Designing a minibinder against RimM

The target is ribosome maturation factor RimM from Bacillota: MKKRFLEAGRLNSPRGIKGEVRFDCWCECPEFLLGVKKLYLDEDGTRFLTVSQYRPSIPSIIFEGYESRELAGYLTGRTVYFDRNDVQLQQGECFNDDLISLPVYNVETGEMIGFLERIDEGVACNYYYVRGEKNSYLIPDNDEFIKEVNIDSDIKVKLIEGLETNN

The starting binder has 88 residues: GPGLFRPGRGGYDPQRILRRIFRRFRERFEDRYGRYFDDFEEMEEYFERKYEWFRELKEKFMKKPSLTPEEAKELIEILEEKMEELIQ

Predicted structure:
């Protein structure tokens, strides 16, 4: 079952006197969240904050009910989530979280090499961590290596020497 | 964290590398020097004005649309070394 509420980022220290909080955005870019009216405090969607103002260039957020430095300070350190239904994806895009646990195949041989366990952020690029029975693979997230992503079935990758490690 | 799969990405993007390194060091730099940036572009402009090594780095790497793995490794090593020197 796909998660409805996905990690958007972490709220950091307040700035200024009107309740603006710095936002450590974990999305592809801060502009991704333009137009989002609610950010949730849990993965269940039971508690949320209402966005009064979002400045993606900083990025920072002012939340309704937290419009002073003192009030905004209570939010420092909290992880916030967005509802996947509040954003629209372009053709061919999908959320990385939806790919977790998909079987991964070597595109050249057709052999299954394992399952996508997680996607790690690196400095150079993101990496697909694929766990197989004997080996694990760190596969760069770019078109040279990630050849097909079929959200309801599998991922096909190109392997070259050096991507695998023993379990 | 949650990101997007987007088809059509190639190579190693030098601007992405710079932004990720700056993000890792930004708070430490700001605290060390008392200089606070509103966004990545302001921080980049400040470094470009302030540091010749940064201007040289931009000339070598940032005008390329993508880097080889070896170029990406070199860029990361230079940035990490220089940022650690500044924050020490």

The site consists largely of RimM loops. It includes a patch around F32, L89 and G92 to N96, a stretch from E121 to N126, and a region around R15, R22 and I58. The binder meets it mainly through its N-terminal loop and first helix. All structures and binding outcomes here are predictions, and none are measurements. Each mutant of the binder is compared with the parent sequence, meaning the best design so far.

What does F5Y do in the binder's N-terminal loop?

Result: Affinity is expected to stay about the same, so the parent sequence is kept. Both rings rest against target C94 and V149, with the same backbone hydrogen bonds to C94 and N96. The added hydroxyl finds no evident partner.

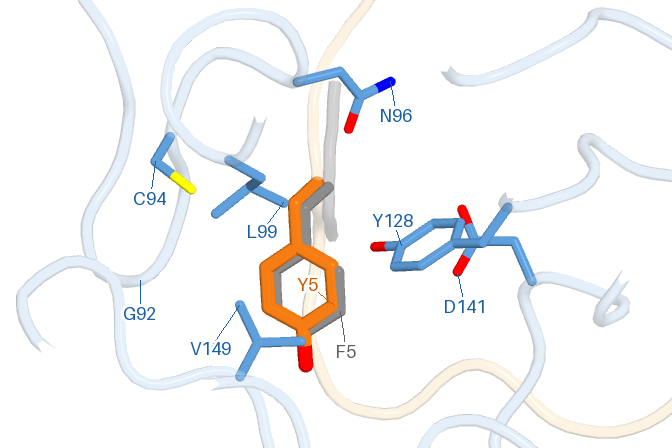
F5Y is shown with the old side chain in gray, the new one in orange, and target residues including C94, N96 and V149 in blue. Here and below, any dashes link polar atoms that lie close in one sampled model; the text follows the consensus of the predictions, so the two can differ.

How does R16Y fare in the first helix?

Result: It is expected to reduce affinity and is dropped. The arginine only grazes target E28 and A124 to N126, yet the tyrosine mutant cannot be placed reliably on RimM. Positive charge near E28 may matter, though such light contacts do not establish the cause.

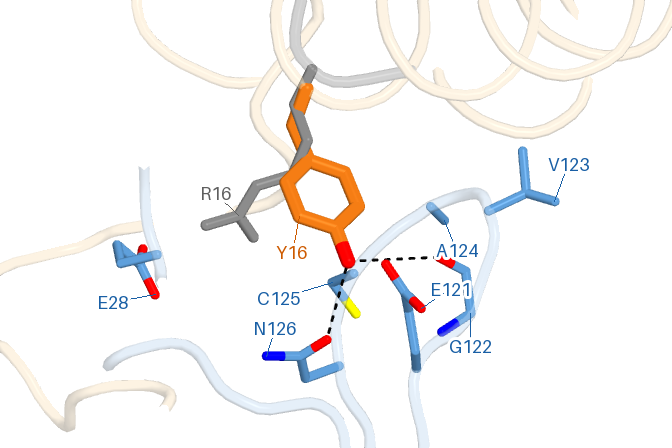
R16Y is shown with target E28 and E121 to N126.

What about the loop mutations G8D and D39N together?

Result: Expected affinity is little changed, and neither is kept. Binder position 8 loses its faint contact with target D143, and position 39 loosens against target S57. Binder R9 also gives up a hydrogen bond to D143, without apparent cost.

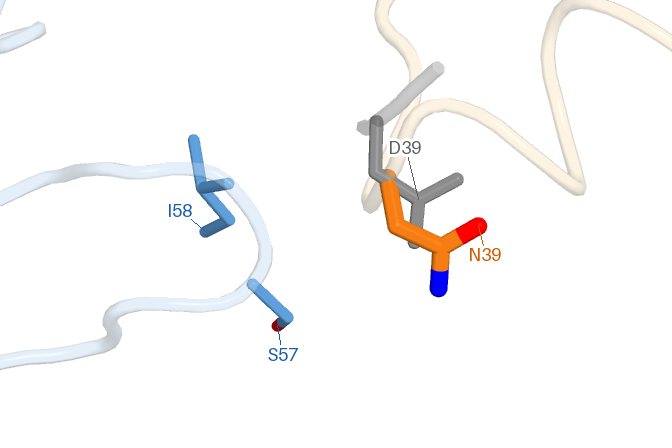
D39N appears beside target S57 and I58.

Does R26F in the first helix make a difference?

Result: No real change in affinity is expected, and the parent sequence stands. Phenylalanine removes a positive charge near target R22 but hardly reaches that residue, while binder P2 gains contact with target W26. The repulsion appears to cost little.

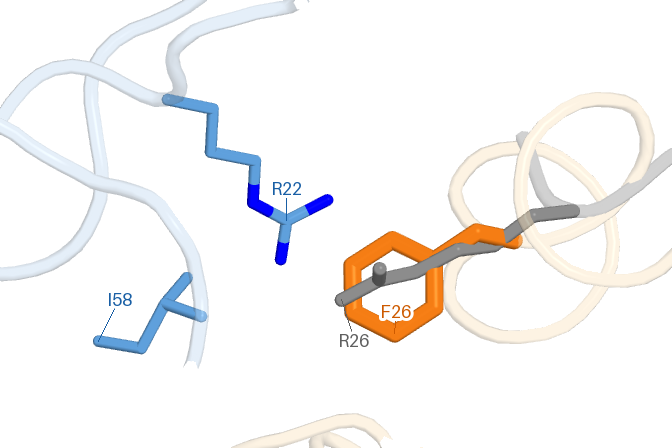
R26F is drawn with target R22 and I58.

What happens with G10N in the N-terminal loop?

Result: Predicted affinity holds level, so glycine stays. A glancing contact with target N142 gives way to one with D143, and binder P2 again meets target W26. Position 10 seems peripheral.

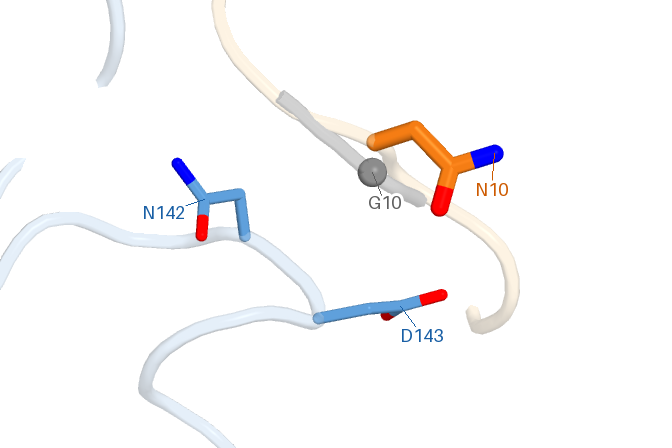
G10N is shown near target N142 and D143.

How does that loop respond to G3Q with L4Q?

Result: The pair is expected to leave affinity about unchanged and is set aside. Binder Q3 keeps the backbone hydrogen bond to target N96 and adds side-chain bonding and packing there. Binder Q4 still meets target F32 and L89 but loses F95. Hydrogen bonds also shift elsewhere, so gains and losses may cancel.

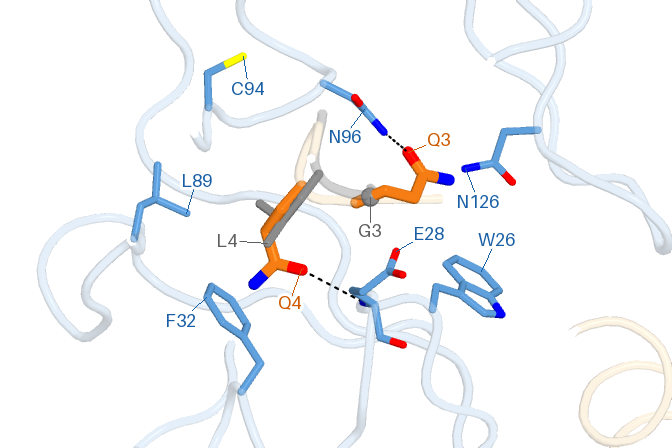
G3Q and L4Q appear with target F32, L89 and N96.

What follows from R16L and I17V in the first helix?

Result: Together they are expected to reduce affinity, and both are discarded. In the parent sequence, R16 lies near target E28 while I17 rests on target V123 and A124. The mutant has no dependable binding arrangement. The lost charge, the smaller side chain at 17, or both could be responsible.

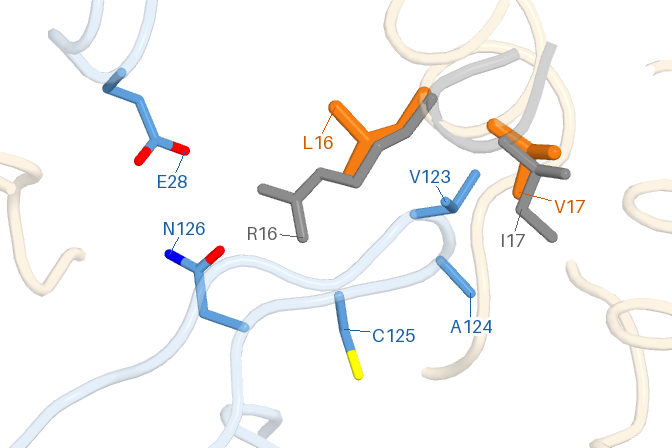
R16L and I17V are drawn with target E28, V123 and A124.

What does R24A do farther along that helix?

Result: Similar affinity is expected, and arginine is retained. Alanine gives up contact with target V123, while binder R16 gains hydrogen bonds to the backbone of target G122 and A124. These may offset the losses here and at binder R20 and I76.

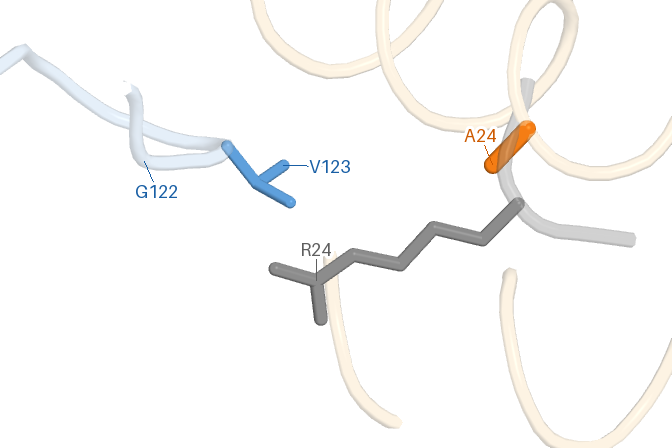
R24A is shown beside target G122 and V123.

How do R6F and P7F behave in the N-terminal loop?

Result: They are predicted to be roughly neutral for affinity and are not adopted. Position 6 loses its salt bridge to target E93, and position 7 now only brushes target G92. A new salt bridge between binder R20 and target E28 may compensate.

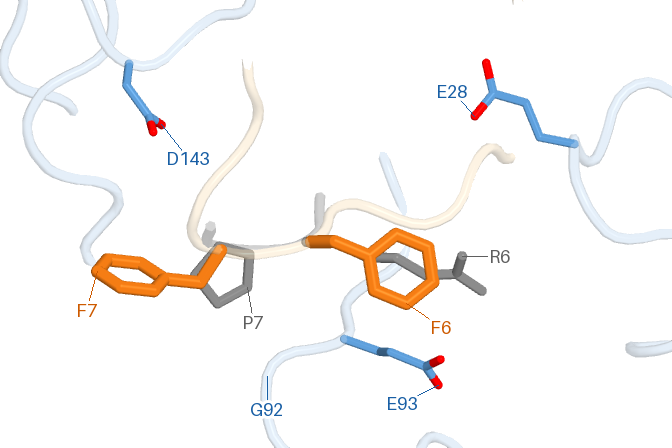
R6F and P7F appear with target G92 and E93.

What about L4F in the same loop?

Result: This mutation is expected to enhance affinity and enters the parent sequence. Leucine contacts target F32, L89 and F95; phenylalanine keeps these and also reaches C27 and E93. The broader ring probably fills this largely hydrophobic patch more completely. Binder R16 and R20 also engage target E28, although R20 stops packing against target E121.

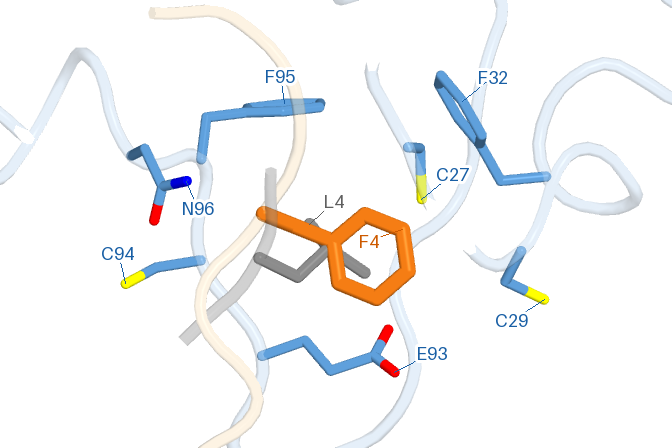
L4F is drawn among target C27, F32, E93 and F95.

How does I17Y in the first helix compare?

Result: It is expected to reduce affinity sharply, so isoleucine stays. Binder I17 lies against target V123 and A124, whereas the tyrosine mutant has no trustworthy placement. A long ring with a polar tip may not fit against these small, nonpolar side chains.

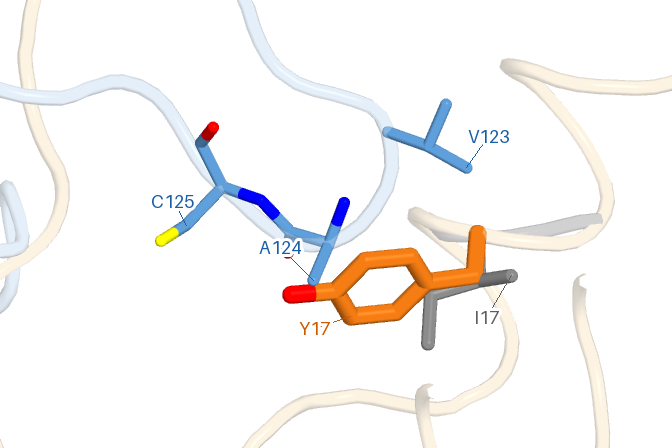
I17Y is laid onto the parent sequence's pose beside target V123, A124 and C125.

What comes of pairing D39N in a loop with K50N in the second helix?

Result: Enhanced affinity is expected, and both join L4F in the parent sequence. Binder position 39 loosens against target S57, and position 50 has no lasting target contact before or after. Binder E30 gains a salt bridge to target R15, but the mutated residues' own contacts do not explain the gain. Neither mutation can be credited alone.

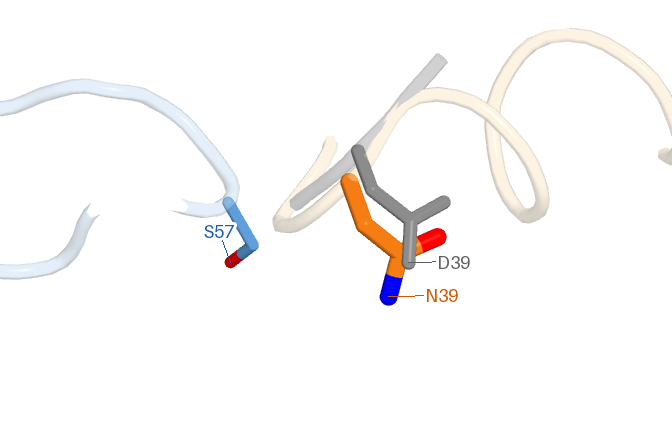
D39N is shown next to target S57.

What does R16F do in the first helix?

Result: A large reduction in affinity is expected, and the mutant is rejected. In the current parent sequence, R16 forms a salt bridge with target E28. Phenylalanine lies against target E28, A124 and C125 but cannot pair with the charge, and binder E27 and E30 lose polar contacts too. A preference for positive charge here would also fit the tyrosine and leucine mutants.

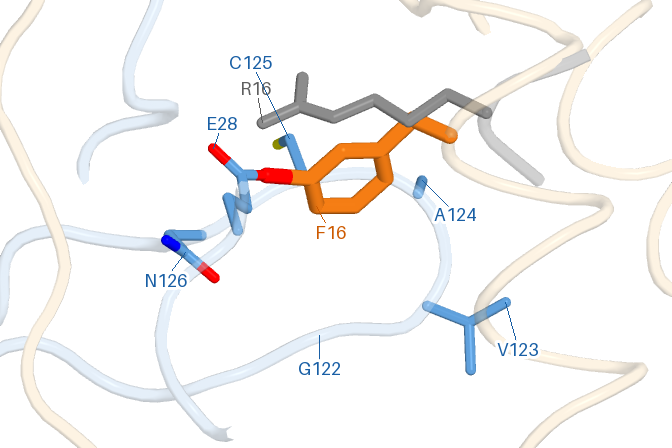
R16F appears with target E28, A124 and C125.

And E27F, later in the same helix?

Result: It is expected to enhance affinity and is carried forward. Glutamate makes hydrogen bonds to target N12 and S13 and a salt bridge to R22. Phenylalanine instead settles against target N12, R22, F23, D24 and I58, and its backbone bonds to R22. The wider packing seems to outweigh the lost polar interactions, including the bridge from binder E30 to target R15.

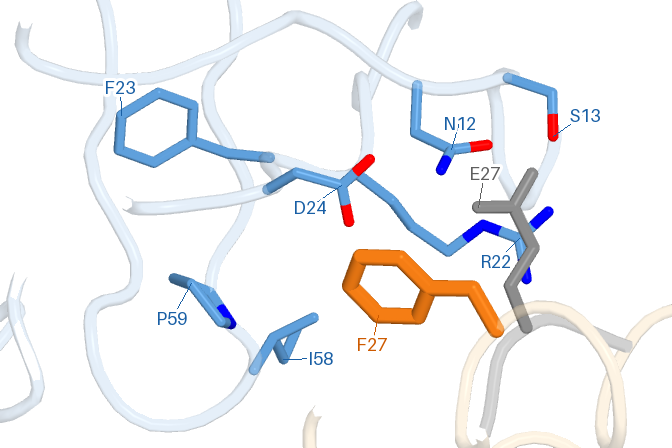
E27F is drawn with target N12, R22, F23, D24 and I58.

What is the effect of D31S, one helical turn away?

Result: This mutation is expected to reduce affinity greatly, and aspartate remains. Binder D31 forms a salt bridge with target R22, while serine makes no stable contact. Binder F27 also loses its bond to R22, and binder R16 and R23 lose links to target E28 and C25. The charge pair may help position the whole helix.

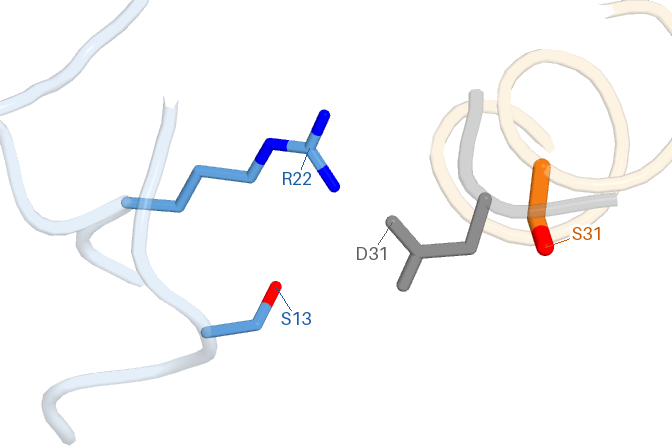
D31S is shown with target S13 and R22.

How does G3Q fare alone in the N-terminal loop?

Result: Expected affinity barely moves, and the parent sequence is unchanged. Glycine's backbone hydrogen bond to target N96 disappears, and glutamine only skims target C27, F95 and N96. Other contacts are lost too, so the contacts do not readily explain this tolerance.

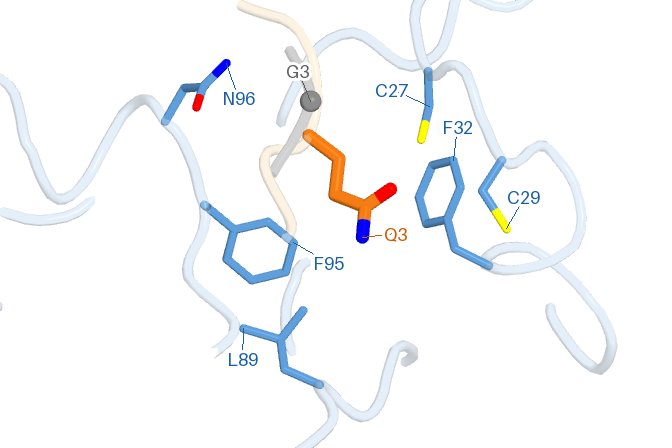
G3Q appears near target C27, F95 and N96.

What does P2H do near the start of that loop?

Result: Affinity is predicted to be much the same, so proline is kept. Histidine preserves packing with target E7 and W26 and adds hydrogen bonds to E7 and N96. These may do little more than replace bonds to water.

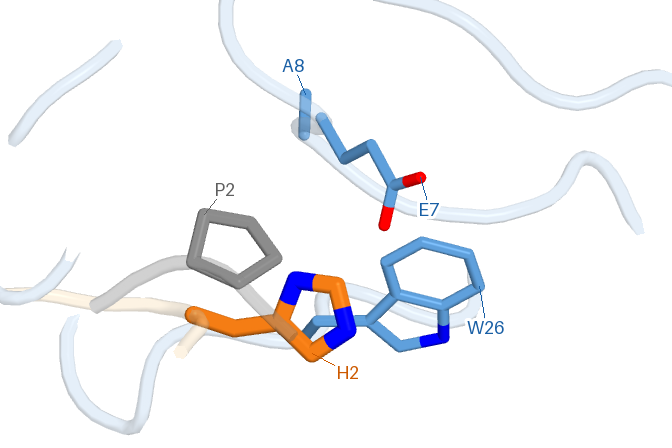
P2H is drawn with target E7, A8 and W26.

The best design overall carries L4F, E27F, D39N and K50N: GPGFFRPGRGGYDPQRILRRIFRRFRFRFEDRYGRYFDNFEEMEEYFERNYEWFRELKEKFMKKPSLTPEEAKELIEILEEKMEELIQ

Its interface is modelled with confidence, and the mutations together are expected to enhance affinity greatly over the starting binder.

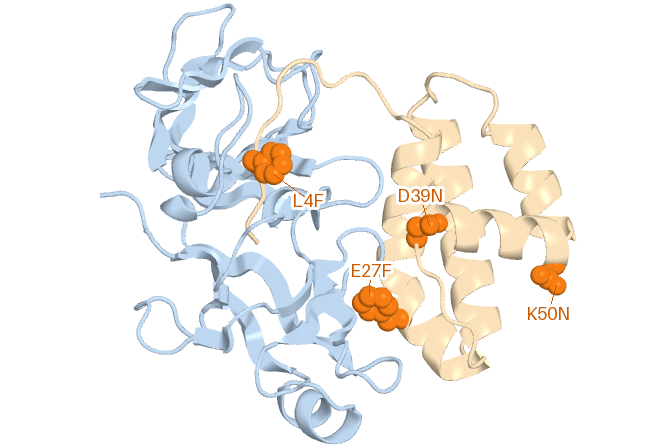
The final complex shows RimM in pale blue and the binder in pale orange, with the mutated side chains as orange spheres.

What does RimM want from a binder? The predictions favor phenylalanine at binder position 4, against target F32, L89 and F95, and at position 27, against target R22, F23 and I58. They also favor matched charges, with arginine at 16 facing target E28 and aspartate at 31 facing target R22. Isoleucine suits position 17, which joins binder I21 and I76 in covering target V123 and A124. Asparagines at 39 and 50 are favored as a pair, for unclear reasons. The predictions argue against uncharged replacements at 16, serine at 31 and a bulky ring at 17, and show little to gain from the changes tried at 24, 26 or elsewhere in the N-terminal loop.